Interviewer: What chemical problem does this site pose?

Designer: The target, a surface-adhesin protein E-like domain-containing protein from an unclassified Dysgonomonas, presents greasy helix and strand residues bordered by aspartates. A nanobody has to cover that hydrophobic patch while accommodating the charges around it. Every structure and binding effect discussed here is a computer prediction, with nothing measured.

Interviewer: The target sequence is: MHKILFSFVFIFTTFLTYAQNTIDDKWKLFAVTEDGVEVYLDTTSIKRVNNEYRVLSKKVYATALAKENYKETFVAAFSKTEKKPEKVAKKMKRWDDLAYTIVEYSFDCLNKRFRTLTITDYSSKNKEIVKTKTPKNRGWTNIEGDDMGDLMRFFVCDYEQ

The starting nanobody is: QVQLQESGGGLVQAGGSLRLSCAASGNISSIAFMGWYRQAPGKEREFVAGIIFDRTAYADSVKGRFTISRDNAKNTVYLQMNSLKPEDTAVYYCAAFIALENKFYWGQGTQVTVSS

Predicted structure:
Amino acid sequence: MHKILFSFVFIFTTFLTYAQNTIDDKWKLFAVTEDGVEVYLDTTSIKRVNNEYRVLSKKVYATALAKENYKETFVAAFSKTEKKPEKVAKKMKRWDDLAYTIVEYSFDCLNKRFRTLTITDYSSKNKEIVKTKTPKNRGWTNIEGDDMGDLMRFFVCDYEQ
Amino acid sequence: QVQLQESGGGLVQAGGSLRLSCAASGNISSIAFMGWYRQAPGKEREFVAGIIFDRTAYADSVKGRFTISRDNAKNTVYLQMNSLKPEDTAVYYCAAFIALENKFYWGQGTQVTVSS
């Protein structure tokens, strides 16, 4: 009887160690926004493409407010061309199980600016909801300093190949 | 809610060495960056060295001469400054970025003066 109890303890300890070892260290928490979006950077995704550096970011909607704020941008966009609220609501069903967004950024390190290349929304089951691509040479954001953008710039732009 | 305490500045001859320390205290559970900036009279504040997650970065002007290190148990970063030049004369500021607050915190600064 005592040997069975020791076996359960060993299994439980091994499971906890395995779970912690499978938590991917590549996703590092950069910031949490006021409405509760957790912003991660994939530290293994940095690559140089021409004179720009690309990186992946993961946005986890940790609060209902964060999720609703993100979804409101699509409600506003759909309402510009669809005037029937029930049809907008039907289009919004795609986001019912929204869990996170993967953003690909490109950094122009010389001019201290970045842009979004792609935005991909995912469900809690890791299914793609929608993928949006930004037109080339558009959507530049200047990095003013002393913010999350400056932190990302130091990490991405000082990367030595 | 975060306090940064620098120490180790002072006067040193060119070619000499100094070691700066910065200890972080307060609500520090989500430090994403700790490092050093400096500001010389009449100049803008500039990056010197930093640790972001598990990677170090250095300004070109200090590479090979300065080394940043961290003691995670004490939440302290160190800047070992070797082969000091008069151009290194500045007030050195410790900085930390707290991910959960989305905010930079700054120390009060410590003077480093390198004489000929």

Numbering runs sequentially along each chain, without an antibody scheme, and each mutant is compared with the incumbent, the best design so far. What does F53V do?

Designer: Predicted affinity decreases. The binder's Phe53, in CDR2, lies against the target's Lys28, Phe30 and Phe155, and with valine no reliable pose emerges. Valine is probably too short to span those residues.

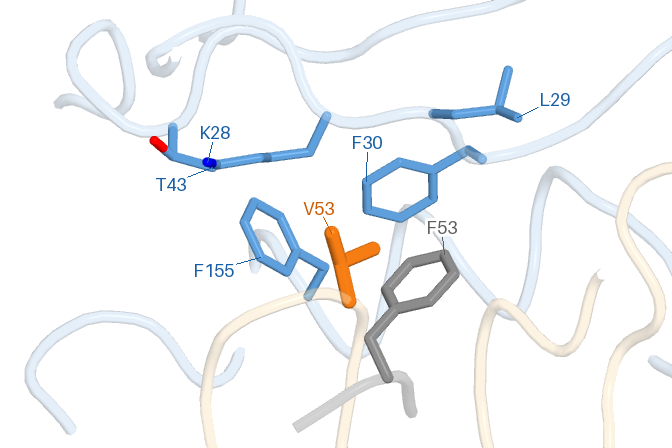
F53V beside target Lys28, Phe30 and Phe155, with the old side chain gray, the new one orange and target residues blue. Only one of the repeated predictions is pictured each time, with dashes for its possible hydrogen bonds; the description keeps to bonds found in a majority of the models.

Interviewer: What about F33H/I52V/L100F?

Designer: It ranks lower, and its placement is uncertain. In the incumbent, CDR1's Phe33 touches target Leu151, CDR2's Ile52 meets target Phe30, Leu151 and Phe155, and CDR3's Leu100 grazes the target strand. Added polarity and a shorter side chain could weaken the hydrophobic core, but no substitution can be singled out.

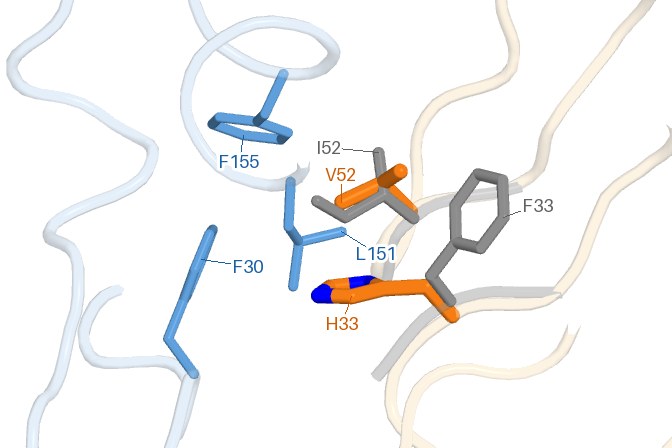
I52V and F33H, laid onto the earlier pose, with target Phe30, Leu151 and Phe155.

Interviewer: And A32F/F97V/L100W?

Designer: This mutant ranks far lower, without a dependable pose. It enlarges the binder's Ala32 and Leu100, which both skim target Leu29, and shrinks CDR3's Phe97, which rests on target Leu151. Crowding, lost contact or both could be responsible.

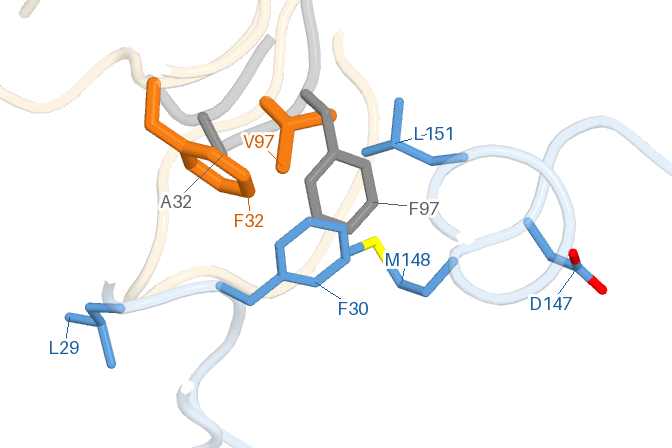
F97V and A32F with target Leu29, Phe30, Met148 and Leu151.

Interviewer: How does I52L fare?

Designer: Predicted affinity increases, making this the incumbent. Leucine keeps target Phe30 and Phe155 but releases Leu151. The binder's Phe33 and Ala57 gain contact with target Phe155, while its Arg55 loses a hydrogen bond to that residue's backbone. Moving the side chain's branch point outward may let the neighbors settle better.

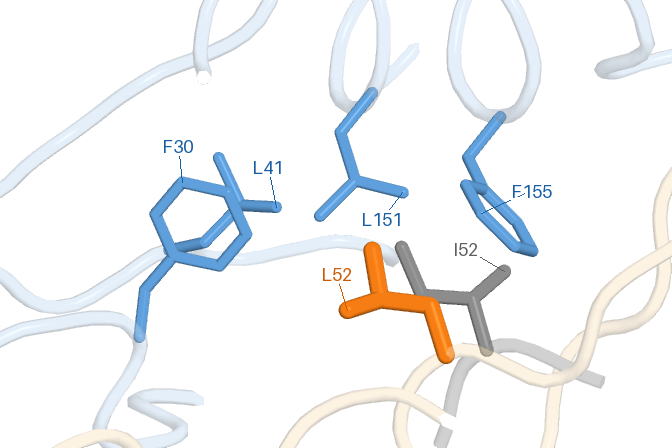
I52L with target Phe30, Leu41, Leu151 and Phe155.

Interviewer: What happens with I31M/L100T?

Designer: The pair is predicted to be helpful and carries forward. Binder position 31, in CDR1, makes no lasting contact either way, and Thr100 brushes target Leu29 and Val32 as leucine does. Nearby, the binder's Ala99 gains target Phe30 and its Phe97 loses target Ala31. These small shifts do not clearly explain the gain.

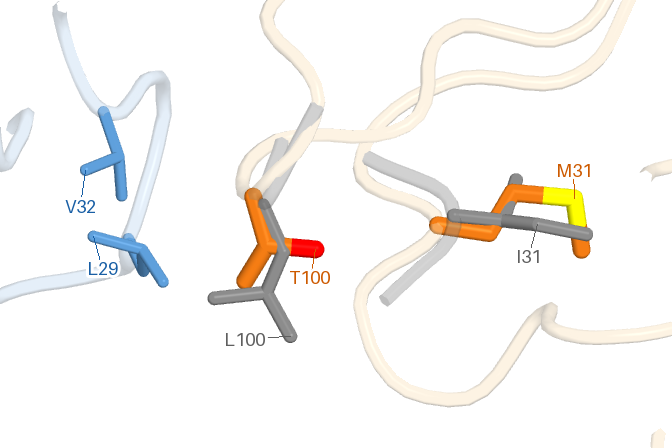
L100T and I31M with target Leu29 and Val32.

Interviewer: What does A99V do?

Designer: Predicted affinity decreases sharply. Ala99, in CDR3, sits against target Leu29 and Phe30 and forms a backbone-to-backbone hydrogen bond with target Val32. Valine adds contact with target Ala31 but loses that bond. Its extra bulk probably holds the backbones apart.

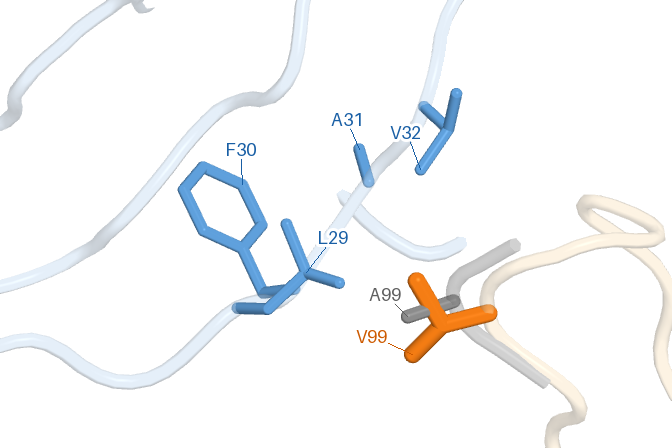
A99V with target Leu29, Phe30, Ala31 and Val32.

Interviewer: And I28T/A57I/K103R?

Designer: It ranks higher and becomes the incumbent. Binder positions 28 and 103 have no persistent target contact before or after. In CDR2, Ile57 keeps alanine's contacts with target Phe154 and Phe155 and leaves Asp158. The binder's Leu52 also regains target Leu151, and its Phe53 picks up Thr43 and Phe155, though some other contacts lapse. A larger hydrophobe plausibly suits those aromatic rings, but its contribution is not isolated.

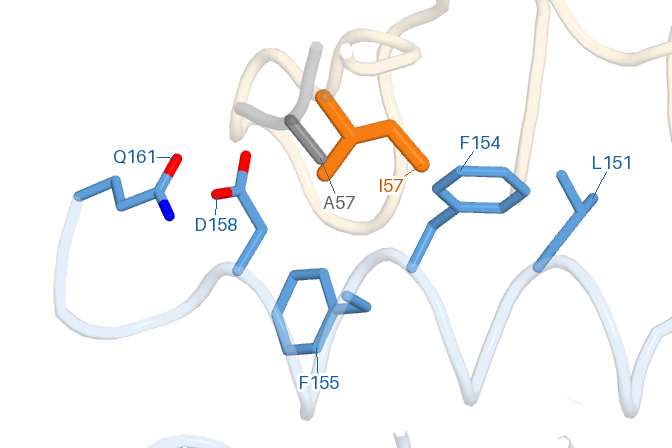
A57I with target Phe154, Phe155 and Asp158.

Interviewer: How about N102L?

Designer: It is predicted to be harmful. CDR3's Asn102 only skims target Ala31 and Val32. Leucine presses against Ala31, and a salt bridge appears between binder Asp54 and target Lys28, so the contacts do not account for the loss. Perhaps this rim position prefers a polar residue.

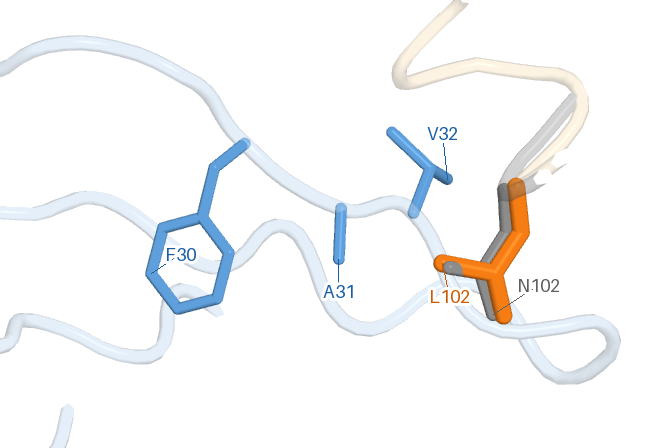
N102L with target Phe30, Ala31 and Val32.

Interviewer: What about I98V?

Designer: Predicted affinity is essentially unchanged, and the incumbent stays. Neither side chain at this CDR3 position steadily touches the target, which may be why trimming it is harmless.

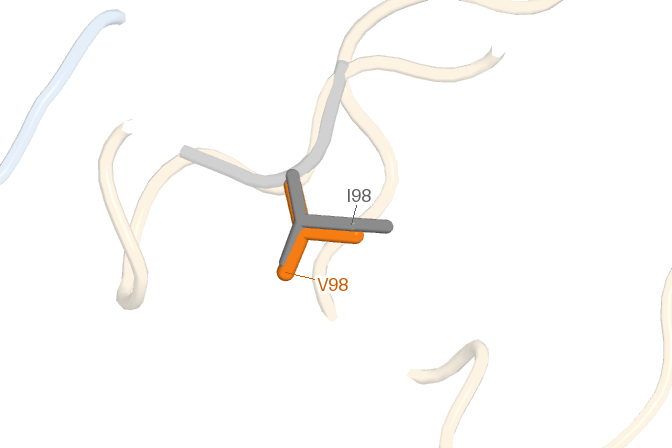
I98V, with no target residue close enough to be drawn.

Interviewer: What does A99L do?

Designer: The mutant ranks far lower. The binder's Ala99 touches target Leu29 and hydrogen-bonds to the Val32 backbone, whereas leucine leaves no trustworthy pose. Together with valine, this suggests there is little room beside the strand.

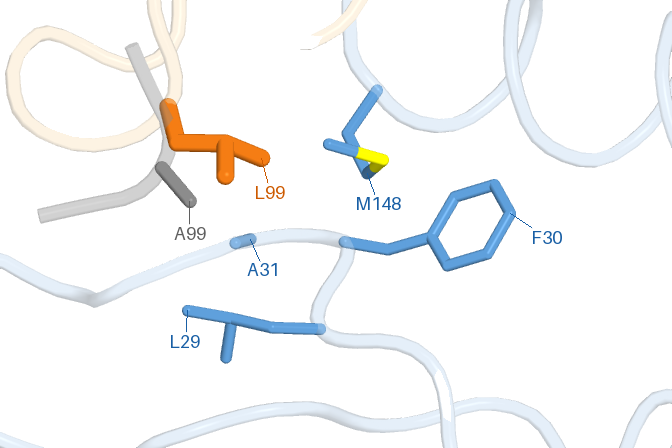
A99L with target Leu29, Phe30, Ala31 and Met148.

Interviewer: And L52F/F97L/N102L?

Designer: Predicted affinity decreases greatly. The binder's Phe52 adds target Phe30, Leu97 keeps target Met148, and Leu102 reaches target Ala31 and Met148. In the framework, Phe47 loses target Leu151, and Arg45 switches its salt bridge from target Asp146 to Asp147. N102L is unfavorable alone, so the larger drop suggests a further cost from the other substitutions, despite the new contacts.

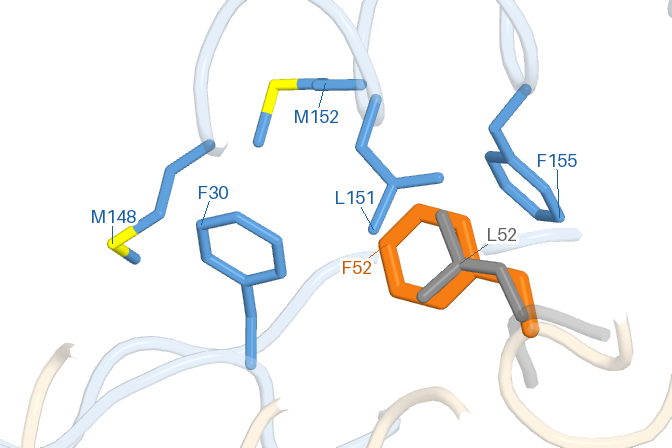
L52F with target Phe30, Leu151 and Phe155.

Interviewer: How does R55S/F104L fare?

Designer: It is predicted to be very harmful. CDR2's Arg55 hydrogen-bonds to the target's Phe155 backbone and lies along Tyr159, while serine hardly reaches either. CDR3's Phe104 covers target Asp147, Met148 and Leu151, while leucine merely grazes Asp146. Either loss could matter.

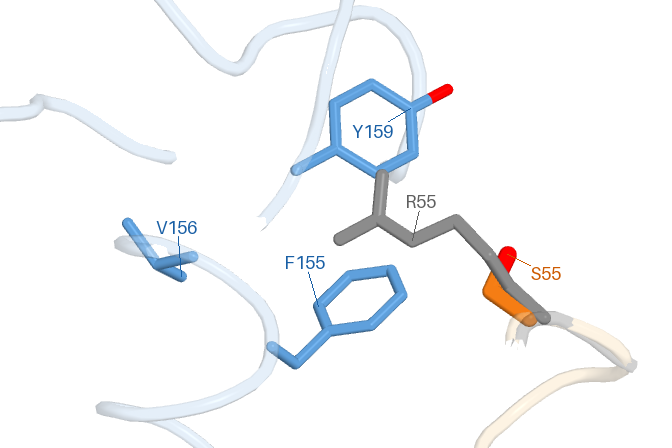
R55S with target Phe155, Val156 and Tyr159.

Interviewer: What happens with F33S/F104L?

Designer: This ranks far lower, and no convincing pose remains. Both binder rings touch target Leu151 in the incumbent, so replacing them together probably leaves that residue poorly covered.

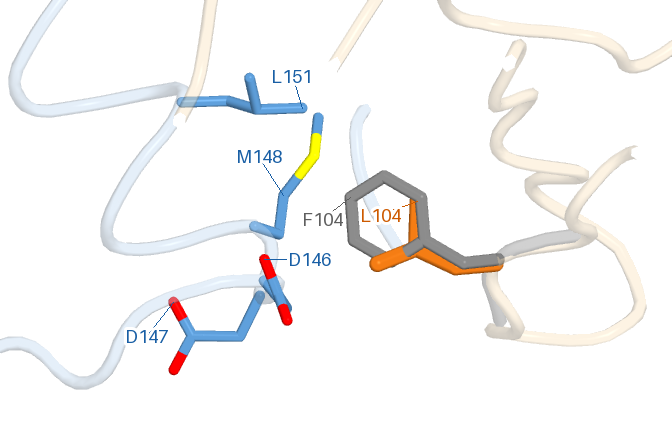
F104L, laid onto the earlier pose, with target Asp146, Asp147, Met148 and Leu151.

Interviewer: And Y58L/T100S/F104S?

Designer: Predicted affinity decreases. Binder position 58 skims target Phe154 and Asp158 either way, Ser100 loosens threonine's contact with target Val32, and Ser104 loses the ring's contacts altogether. That ring is a plausible cause, but this drop is milder than with either F104L mutant, so their accompanying substitutions may matter too.

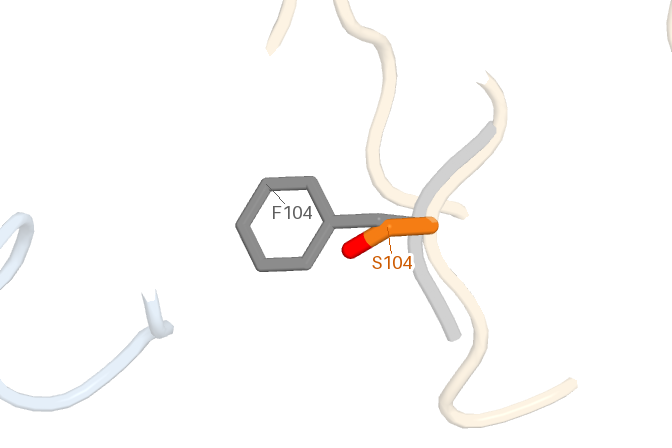
F104S, with the old binder laid onto the new pose and no target residue close enough to be drawn.

Interviewer: What about F33P/F53L?

Designer: The mutant ranks far lower and cannot be placed with confidence. It removes the binder's Phe33 from target Leu151, and its Phe53 from a broad surface including target Phe30, Leu41, Met152 and Phe155. Leucine, like valine, may cover too little, and proline could also distort the backbone.

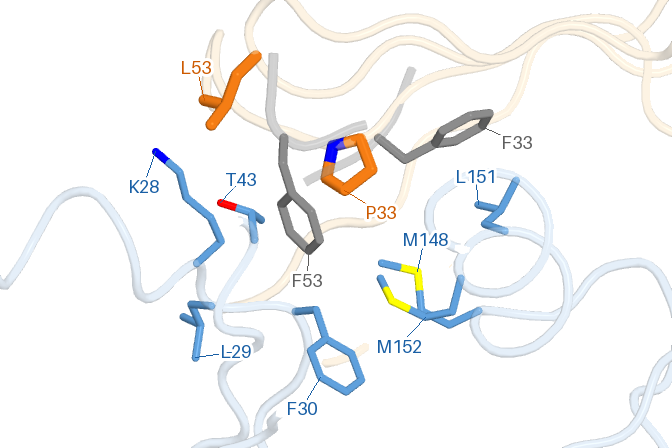
F53L and F33P, laid onto the earlier pose, with target Lys28, Phe30, Leu151 and Met152.

Interviewer: Which design ranks highest overall?

Designer: The one carrying I28T/I31M/I52L/A57I/L100T/K103R. It ranks far higher than the start, with a moderately confident predicted interface.

Its sequence is: QVQLQESGGGLVQAGGSLRLSCAASGNTSSMAFMGWYRQAPGKEREFVAGILFDRTIYADSVKGRFTISRDNAKNTVYLQMNSLKPEDTAVYYCAAFIATENRFYWGQGTQVTVSS

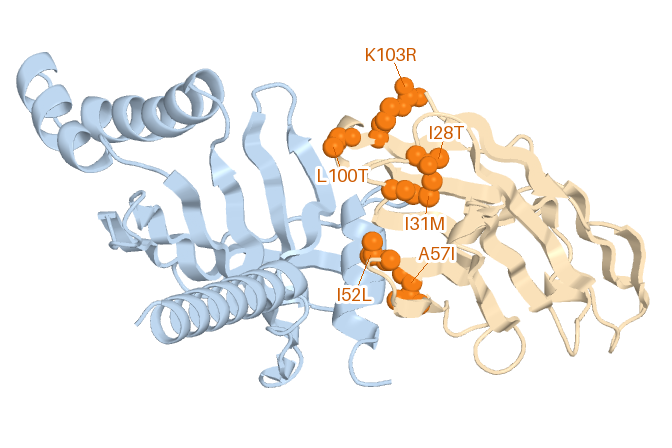
The final complex, with the target pale blue, the binder pale orange and side chains that differ from the start as orange spheres.

Interviewer: What does this target want from a binder?

Designer: The predictions favor hydrophobic cover for the target's Phe30, Met148, Leu151, Phe154 and Phe155. On the binder, the clearest preferences are phenylalanine at 53, leucine at 52, and alanine at 99, small enough to allow the backbone bond to target Val32. Evidence from combined substitutions also supports Phe33, Phe97, Phe104, Ile57 and the long, hydrogen-bonding Arg55. At the rim, framework Arg45 and Lys63 pair with target Asp146 and Asp158, although neither is varied here. The predictions argue against bulk at 99, leucine at 102 and shrinking the aromatic side chains, and an added contact is no guarantee of higher predicted affinity.